Substitutions in a nanobody against a heavy-metal cation transporting ATPase

The target was a heavy-metal cation transporting ATPase from Bacillaceae, possibly a single domain of it.

Target sequence: MKEMTIFIKEATSEQPVQTLETILMKMDGIERALVDIEDGEVKITYNENQLSQEQIFLRIKQSGMHPSDGGQ

Starting nanobody, numbered sequentially along the chain: QVQLQESGGGLVQAGGSLRLSCAASGSISSIIMMGWYRQAPGKQRELVAAITRFGATNYANSVKGRFTISRDNAANTVYLQMNSLKPEDTAVYYCNVELKPPGRPAEEYWGQGTQVTVSS

Predicted structure:
Amino acid sequence: MKEMTIFIKEATSEQPVQTLETILMKMDGIERALVDIEDGEVKITYNENQLSQEQIFLRIKQSGMHPSDGGQ
Amino acid sequence: QVQLQESGGGLVQAGGSLRLSCAASGSISSIIMMGWYRQAPGKQRELVAAITRFGATNYANSVKGRFTISRDNAANTVYLQMNSLKPEDTAVYYCNVELKPPGRPAEEYWGQGTQVTVSS
């Protein structure tokens, strides 16, 4: 298991957070997704043998959201 | 601080049902995830089920279709309904809570564990 931290600018209100929770929690290989609605921080615990960071980013982008790796 | 009180474990015959409860109290307004883990003798602790703030759920493959996680937000309580129990479900079950206070790091709390024993 690995953990990644990303920021999603849309994840600061209830409906986008609910959408994001549903998307991530249904992905095979994701154990936990912790969304902080105050600043859009998302901590994801995932099985790196089943799922890569790139695949997680792609799925979030496909939902119309804008993830970043916390690099400013 | 968060306090967790677990209940509902015990001995049951294969095919039976149990319902676990975990009530959270204290500084609980910032809870973002609740869930259940289990650990059998000689095995690593594993996720059984988790439920997010807004109700999205995740289950281990070995329990899908048999176990249901739910939460009562007014009571700050998470439940695990365990149906069609098998001897392989025998383990200590731990409640887990994650919270994120405004402007502070996330905090994780664990229950003391409750034994579930399924006899054949």

All structures and binding effects here were computed rather than measured, and may be mistaken.

Design 1. F54K replaced a CDR2 phenylalanine that lay against target E14, V17, Q18 and E21. When it was modeled, the complex was destabilized, and the starting nanobody remained the template. No reliable pose emerged. Lysine's charge suited the nearby glutamates, but its slender chain may have covered this helix less well than the ring.

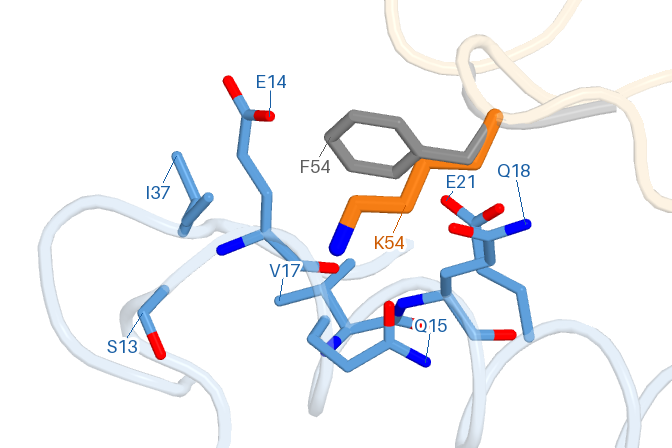
F54K laid onto the template's pose near target E14, V17, Q18 and E21, with the old side chain gray, the new one orange and target residues blue. Only one of the repeated predictions is pictured each time, with dashes for its possible hydrogen bonds; the text counts only contacts that most of the models share.

Design 2. K100S shortened a CDR3 lysine that formed a salt bridge with target D36. The variant was predicted to lose affinity, and its placement was uncertain. Serine is short and neutral, so loss of the charge pair was the likely cause.

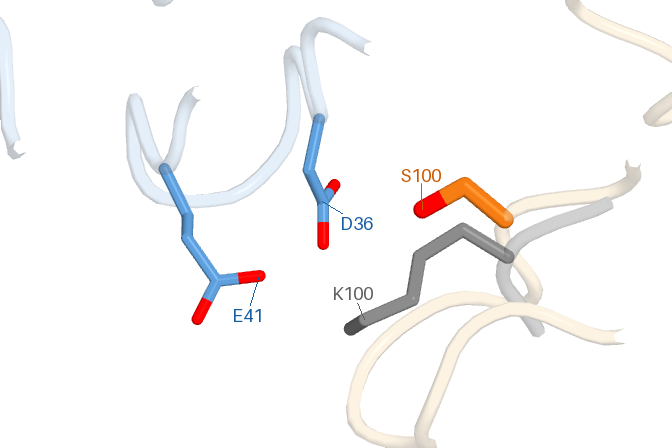
K100S near target D36 and E41.

Design 3. A50S added a hydroxyl to a CDR2 alanine that only grazed target M25. With it, the modeled binder held the target less firmly and had no dependable pose. A polar group may have been unwelcome beside methionine, though so slight a contact explained little.

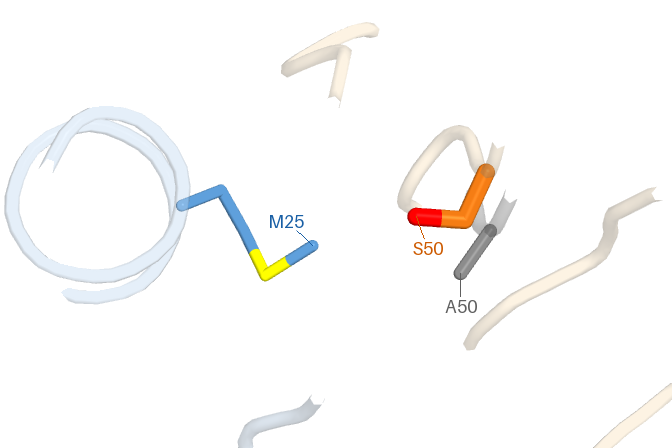
A50S beside target M25.

Design 4. A50E put a longer, acidic side chain at the same position, on the fringe of target M25. In the model, the complex was destabilized and its geometry unresolved. Glutamate may have crowded the site or brought negative charge too near target E31.

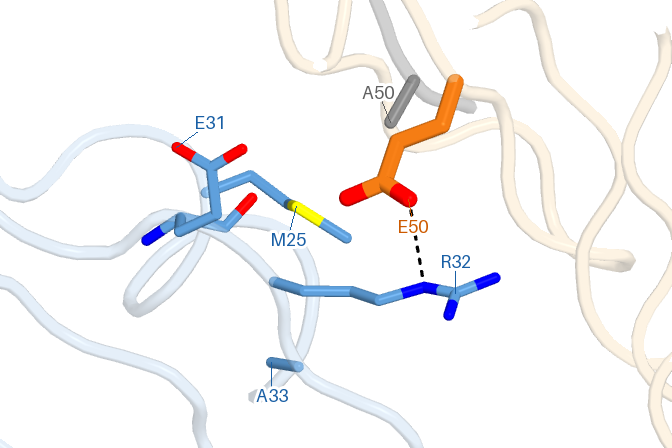
A50E near target M25, E31, R32 and A33.

Design 5. A50F+R53N+F54K changed three CDR2 residues. A50 had brushed target M25, R53 had brushed target E21 and I37, and F54 had covered the helix from E14 to E21. The variant lost predicted affinity and could not be placed with confidence. F54K had already been unfavorable alone, and the other substitutions did not rescue it.

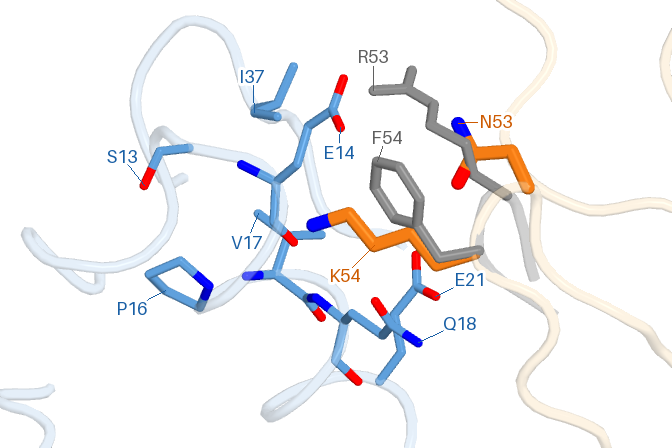
R53N and F54K laid onto the template's pose near target E14, Q18, E21 and I37.

Design 6. R53Y+N58D+E98A altered the lightly engaged R53 and two polar contacts. N58 had touched target M25 and hydrogen-bonded to the backbone of I30 and E31, while E98 had paired with target R32 and touched L34. The binder was predicted to hold the target less firmly, with no clear pose. Aspartate lacks asparagine's donor group and alanine cannot form a salt bridge, so either could have contributed.

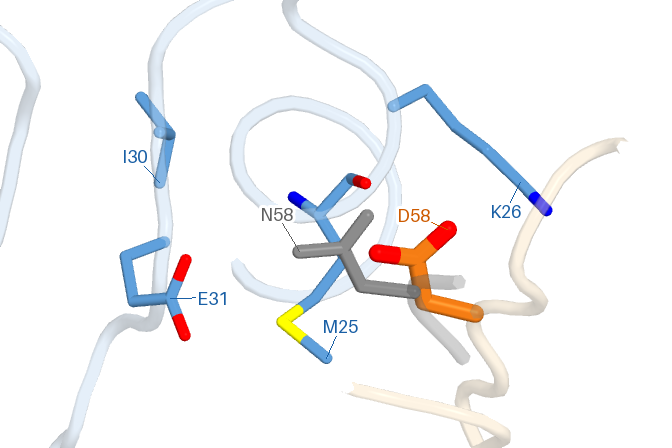
N58D near target M25, I30 and E31.

Design 7. I32K+T52L+R53Y+F54H spanned CDR1 and CDR2. I32 had rested on target L34, and T52 had hydrogen-bonded to target E21 and touched M25, next to the helix contacts of R53 and F54. When the set was modeled, the complex was destabilized. No pose was trustworthy. Placing a charge beside a leucine and removing the threonine hydroxyl were plausible costs, but neither was isolated.

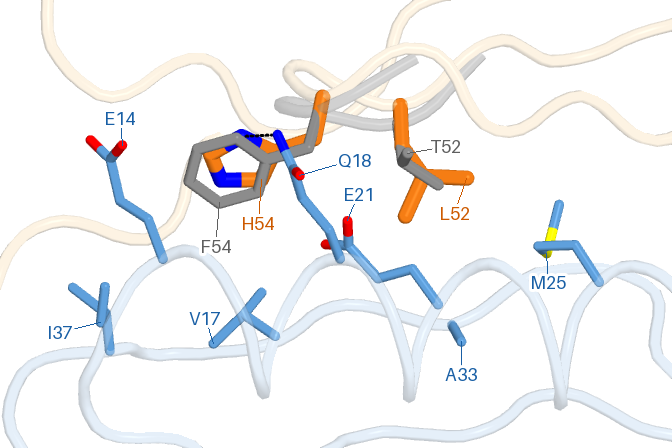
T52L and F54H near target E14, V17, E21 and M25.

Design 8. T52R+A56P+E98Y replaced two residues lying against target E21 and M25, along with E98, the partner of target R32. The variant was computed to lose affinity, and its binding mode was unclear. Proline could have distorted CDR2, although the three effects could not be separated.

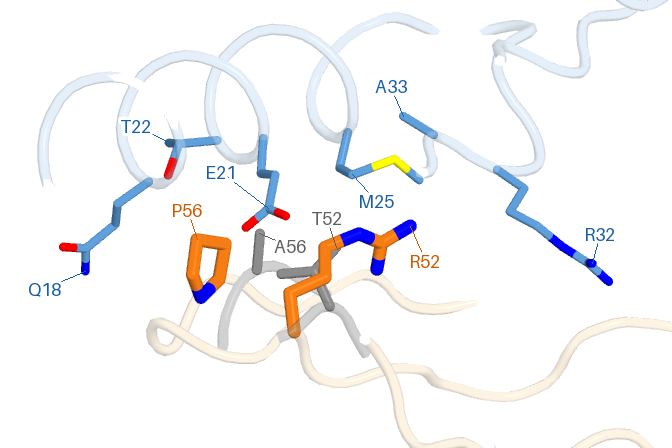
T52R and A56P near target E21, T22, M25 and R32.

Design 9. S30R+A56S+T57I changed S30, which had no steady contact, A56, which sat against target E21 and M25, and T57, which skimmed M25. With these, the modeled binder held the target less firmly. It found no convincing pose, and the old contacts pointed to no single cause.

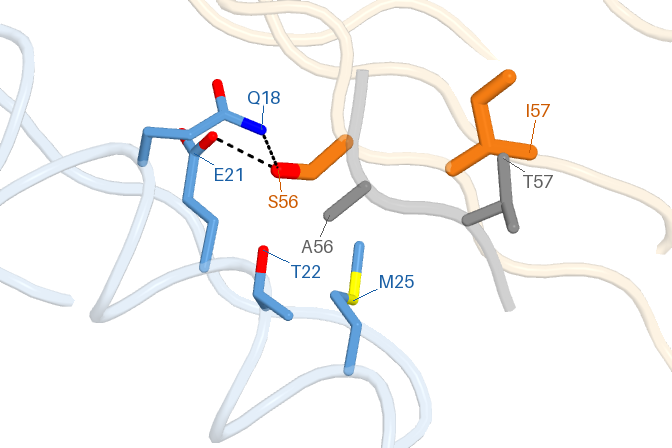
A56S and T57I near target E21, T22 and M25.

Design 10. I32V+R53G+G55Y+A56G trimmed I32, on target L34, and rebuilt the CDR2 turn, where R53 and G55 grazed target E21 and A56 met E21 and M25. The predicted complex was destabilized, leaving the pose in doubt. Glycine permits backbone angles that other residues resist, so moving glycines around may have reshaped the turn.

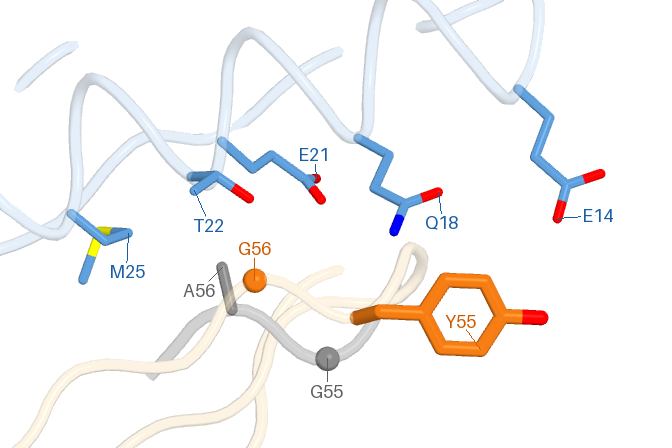
G55Y and A56G near target Q18, E21 and M25.

Design 11. F54L exchanged the ring lying on target E14, V17, Q18 and E21 for a smaller aliphatic group. The variant was predicted to lose affinity and gave no reliable pose. Hydrophobicity alone seemed insufficient here. Like lysine, leucine lacks a broad, flat group to lay across the helix.

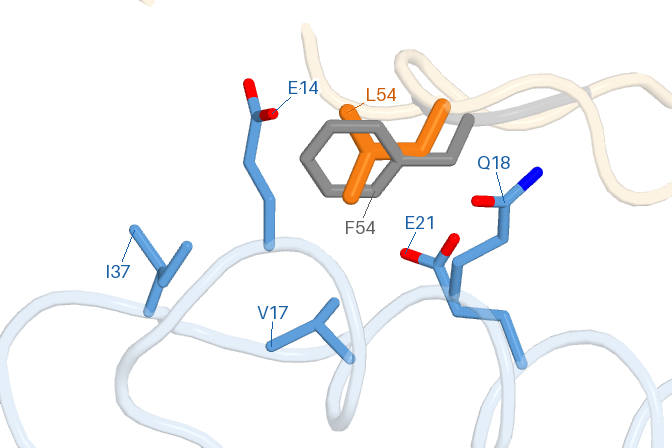
F54L near target E14, V17, Q18 and E21.

Design 12. T52Y enlarged the threonine that hydrogen-bonded to target E21 and touched E21 and M25. With it, the binder was predicted to hold the target far more firmly, and this became the template. Y52 lay against target E21, M25 and R32 and hydrogen-bonded to the backbone of A33. Binder R53 gained a backbone hydrogen bond to target E21 and K100 a salt bridge to target E38, while binder M33 lost contact with target M25 and A33. The tyrosine probably helped by spanning helix and strand, its ring covering the methionine and its hydroxyl reaching the backbone.

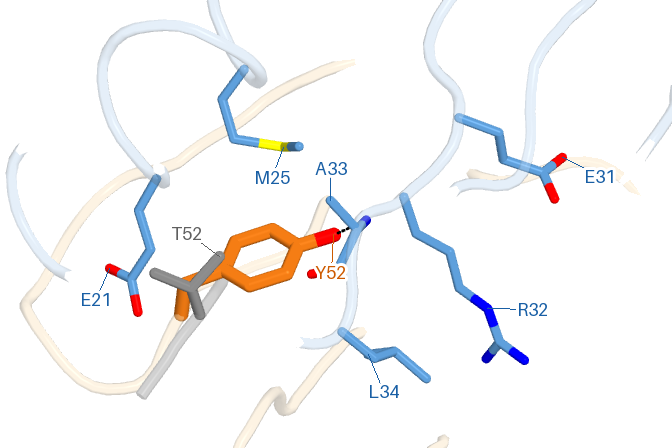
T52Y among target E21, M25, R32 and A33.

Design 13. M33Y replaced a CDR1 methionine that now rested only on target L34. When it was modeled, the complex was strongly destabilized. Y33 reached target R32 as well as L34, but binder Y52 lost its contact with R32, and binder R53 its backbone bond to target E21. In this template, the second ring may have displaced CDR2.

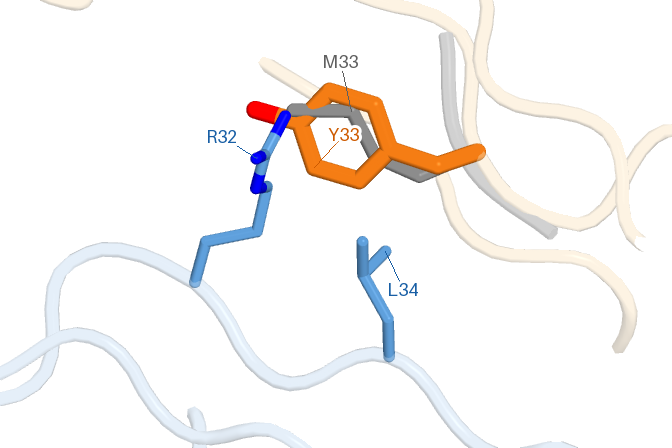
M33Y beside target R32 and L34.

Design 14. Y52D+R53N+N96R replaced the tyrosine spanning helix and strand, the arginine whose backbone bonded to target E21, and an asparagine marginally touching target R32. The variant lost much of its predicted affinity and had no credible pose. Besides the missing ring, like charges may have repelled, with binder D52 near target E21 and binder R96 near target R32.

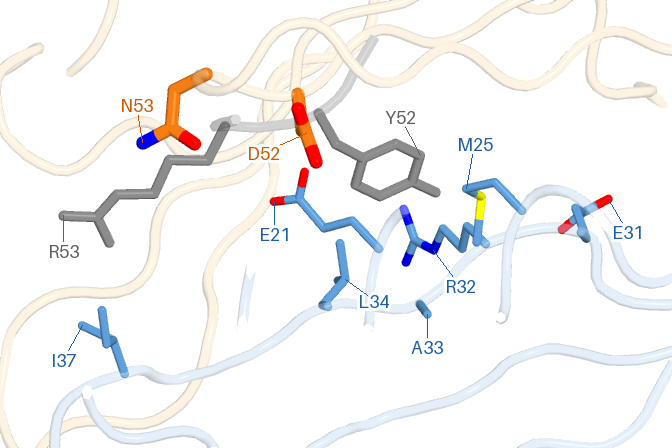
Y52D and R53N laid onto the template's pose near target E21, M25, R32 and A33.

Design 15. Y52S+R53D+G55A+N58D changed Y52, R53 and G55, all near target E21, and N58, which touched target M25 and bonded to the backbone of E31. With these, the modeled binder held the target far less firmly, and its position was undetermined. Serine could not span the distance tyrosine had, and two new carboxylates faced an acidic surface. Either might have mattered.

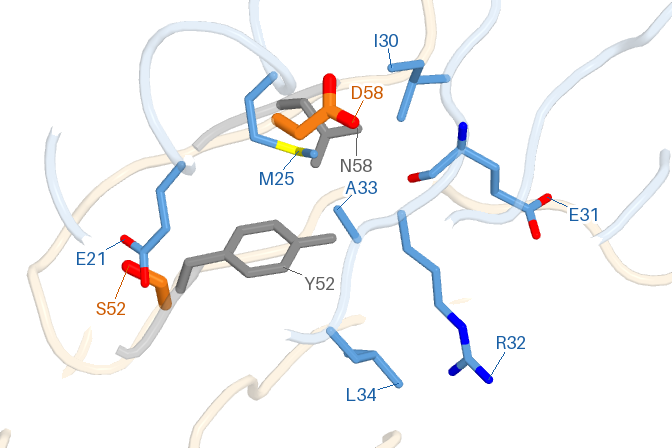
Y52S and N58D laid onto the template's pose near target E21, M25, E31 and A33.

Design 16. R53V replaced the arginine that bonded to target E21 through its backbone. In the model, the complex was greatly destabilized. V53 scarcely reached E21, binder F54 lost both its packing and its backbone bond there, and binder Y52 left target R32. Branched valine may have shifted the loop, and it also removed a positive charge near the acidic helix.

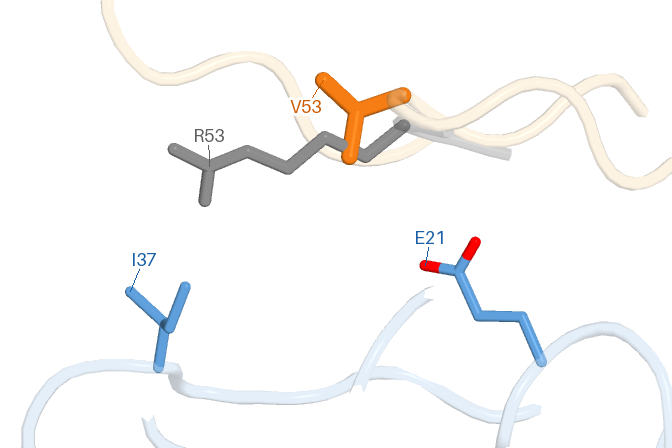
R53V near target E21 and I37.

Design 17. I28V+F54R+E98Y+P102R involved three loops. I28 had no steady contact, F54 covered the target helix and I37, E98 paired with target R32 and touched L34, and P102 grazed target E38. The variant was predicted to gain affinity and became the template. R54 formed salt bridges with target E14 and E21 while lying on V17 and Q18, and binder R53 also paired with E14. Y98 kept the L34 contact without the salt bridge, R102 met target E38, and V28 stayed clear. Binder Y52 lost target R32, and R53 its backbone bond to target E21. Arginine's flat, charged tip may have supplied coverage and charge together, as neither lysine nor leucine could, but F54R was never tested alone.

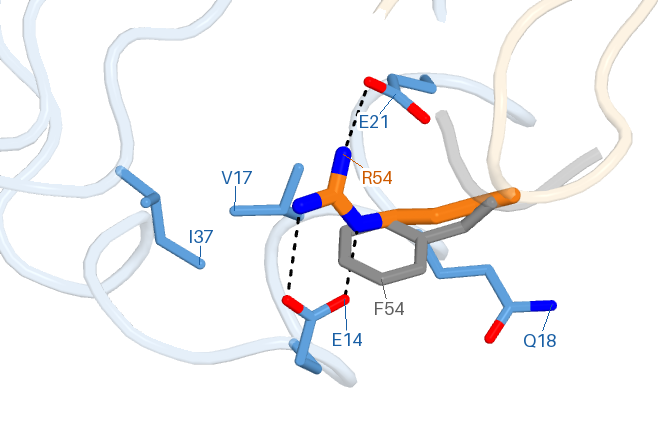
F54R near target E14, V17, Q18 and E21.

Design 18. S30G+M33Y+A106T changed M33, on target L34, and two residues without steady contacts. With these, the binder was predicted to hold the target more firmly, and all three entered the template. Y33 lay against target R32 and L34, while G30 and T106 stayed clear. Binder Y37 gained a hydrogen bond to target R32, Y98 packed against R32, and K100 against target E38. Binder A56 lost target M25, R102 its packing on target E38, and E108 its salt bridge to target R32. The two contacts that M33Y had cost in design 13 were already absent, which may explain why it was now tolerated, though the accompanying substitutions could also have contributed.

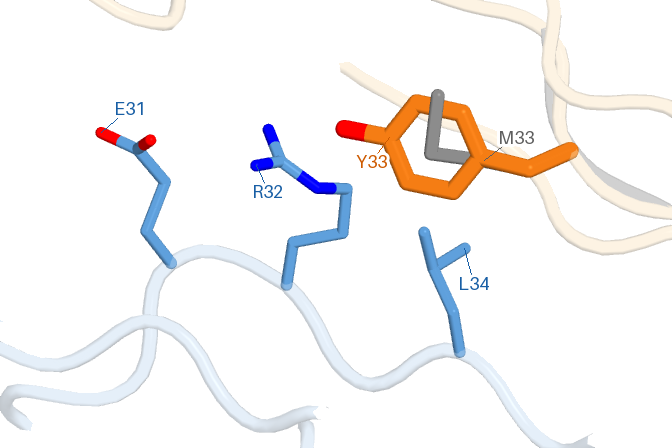
M33Y near target E31, R32 and L34.

Design 19. R54N+T57G+N58F+K100N replaced R54, paired with target E14 and E21, and K100, paired with target D36 and E38. It also changed T57, which skimmed target M25, and N58, bonded to the backbone of target I30 and E31. When the set was modeled, the complex was severely destabilized and no firm pose remained. Stripping charge pairs from both acidic patches, along with the asparagine's hydrogen bonds, probably removed too many anchors.

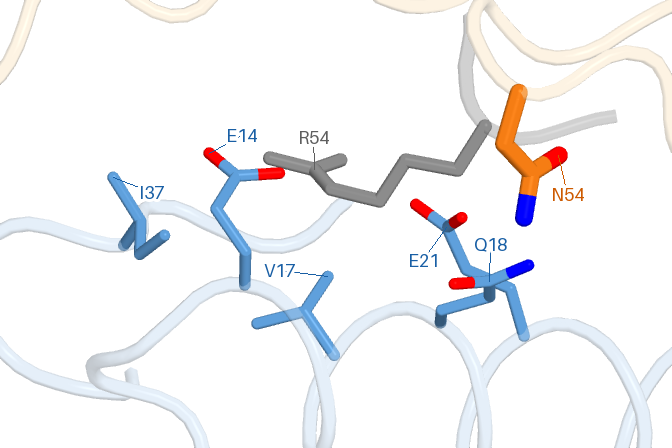
R54N laid onto the template's pose near target E14, V17, Q18 and E21.

The best overall was design 18, carrying I28V+S30G+M33Y+T52Y+F54R+E98Y+P102R+A106T. It was predicted to bind far better than the starting nanobody, with a confidently modeled interface.

Final sequence: QVQLQESGGGLVQAGGSLRLSCAASGSVSGIIYMGWYRQAPGKQRELVAAIYRRGATNYANSVKGRFTISRDNAANTVYLQMNSLKPEDTAVYYCNVYLKPRGRPTEEYWGQGTQVTVSS

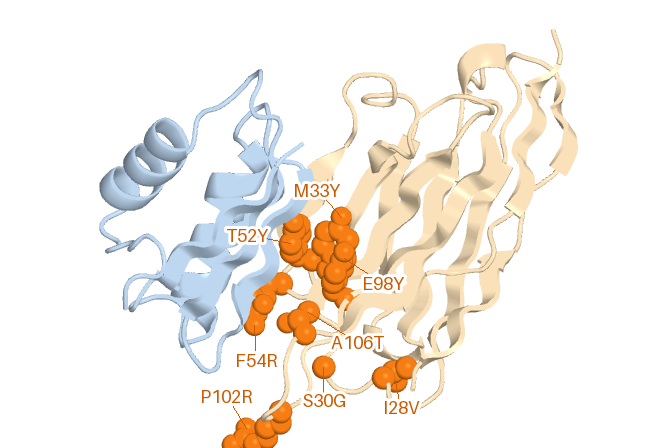
The final complex, with the target pale blue, the binder pale orange and side chains that differ from the start as orange spheres.

The predictions favored a binder with aromatic residues at the center of the site and positive charges on either side. Tyrosine at binder position 52, joining target E21 and M25 to the backbone of A33, was the only substitution shown to help by itself. On the acidic helix, the models favored arginines at 53 and 54, facing target E14 and E21. At the other patch they favored lysine at 100, facing target D36 and E38. Along the target strand, binder Y33 and Y98 covered R32 and L34, and framework Y37 hydrogen-bonded to R32. Binder N58 held the target backbone at I30 and E31, with binder L47 resting on E31.

The predictions argued against serine or glutamate at binder position 50, valine at 53, lysine or leucine at 54, and serine at 100. Combinations that put aspartate into CDR2 or removed Y52 also fared poorly. Tyrosine at 33 depended on context: it was strongly disfavored alone and appeared in a favored design only after Y98, R54 and other substitutions were in place.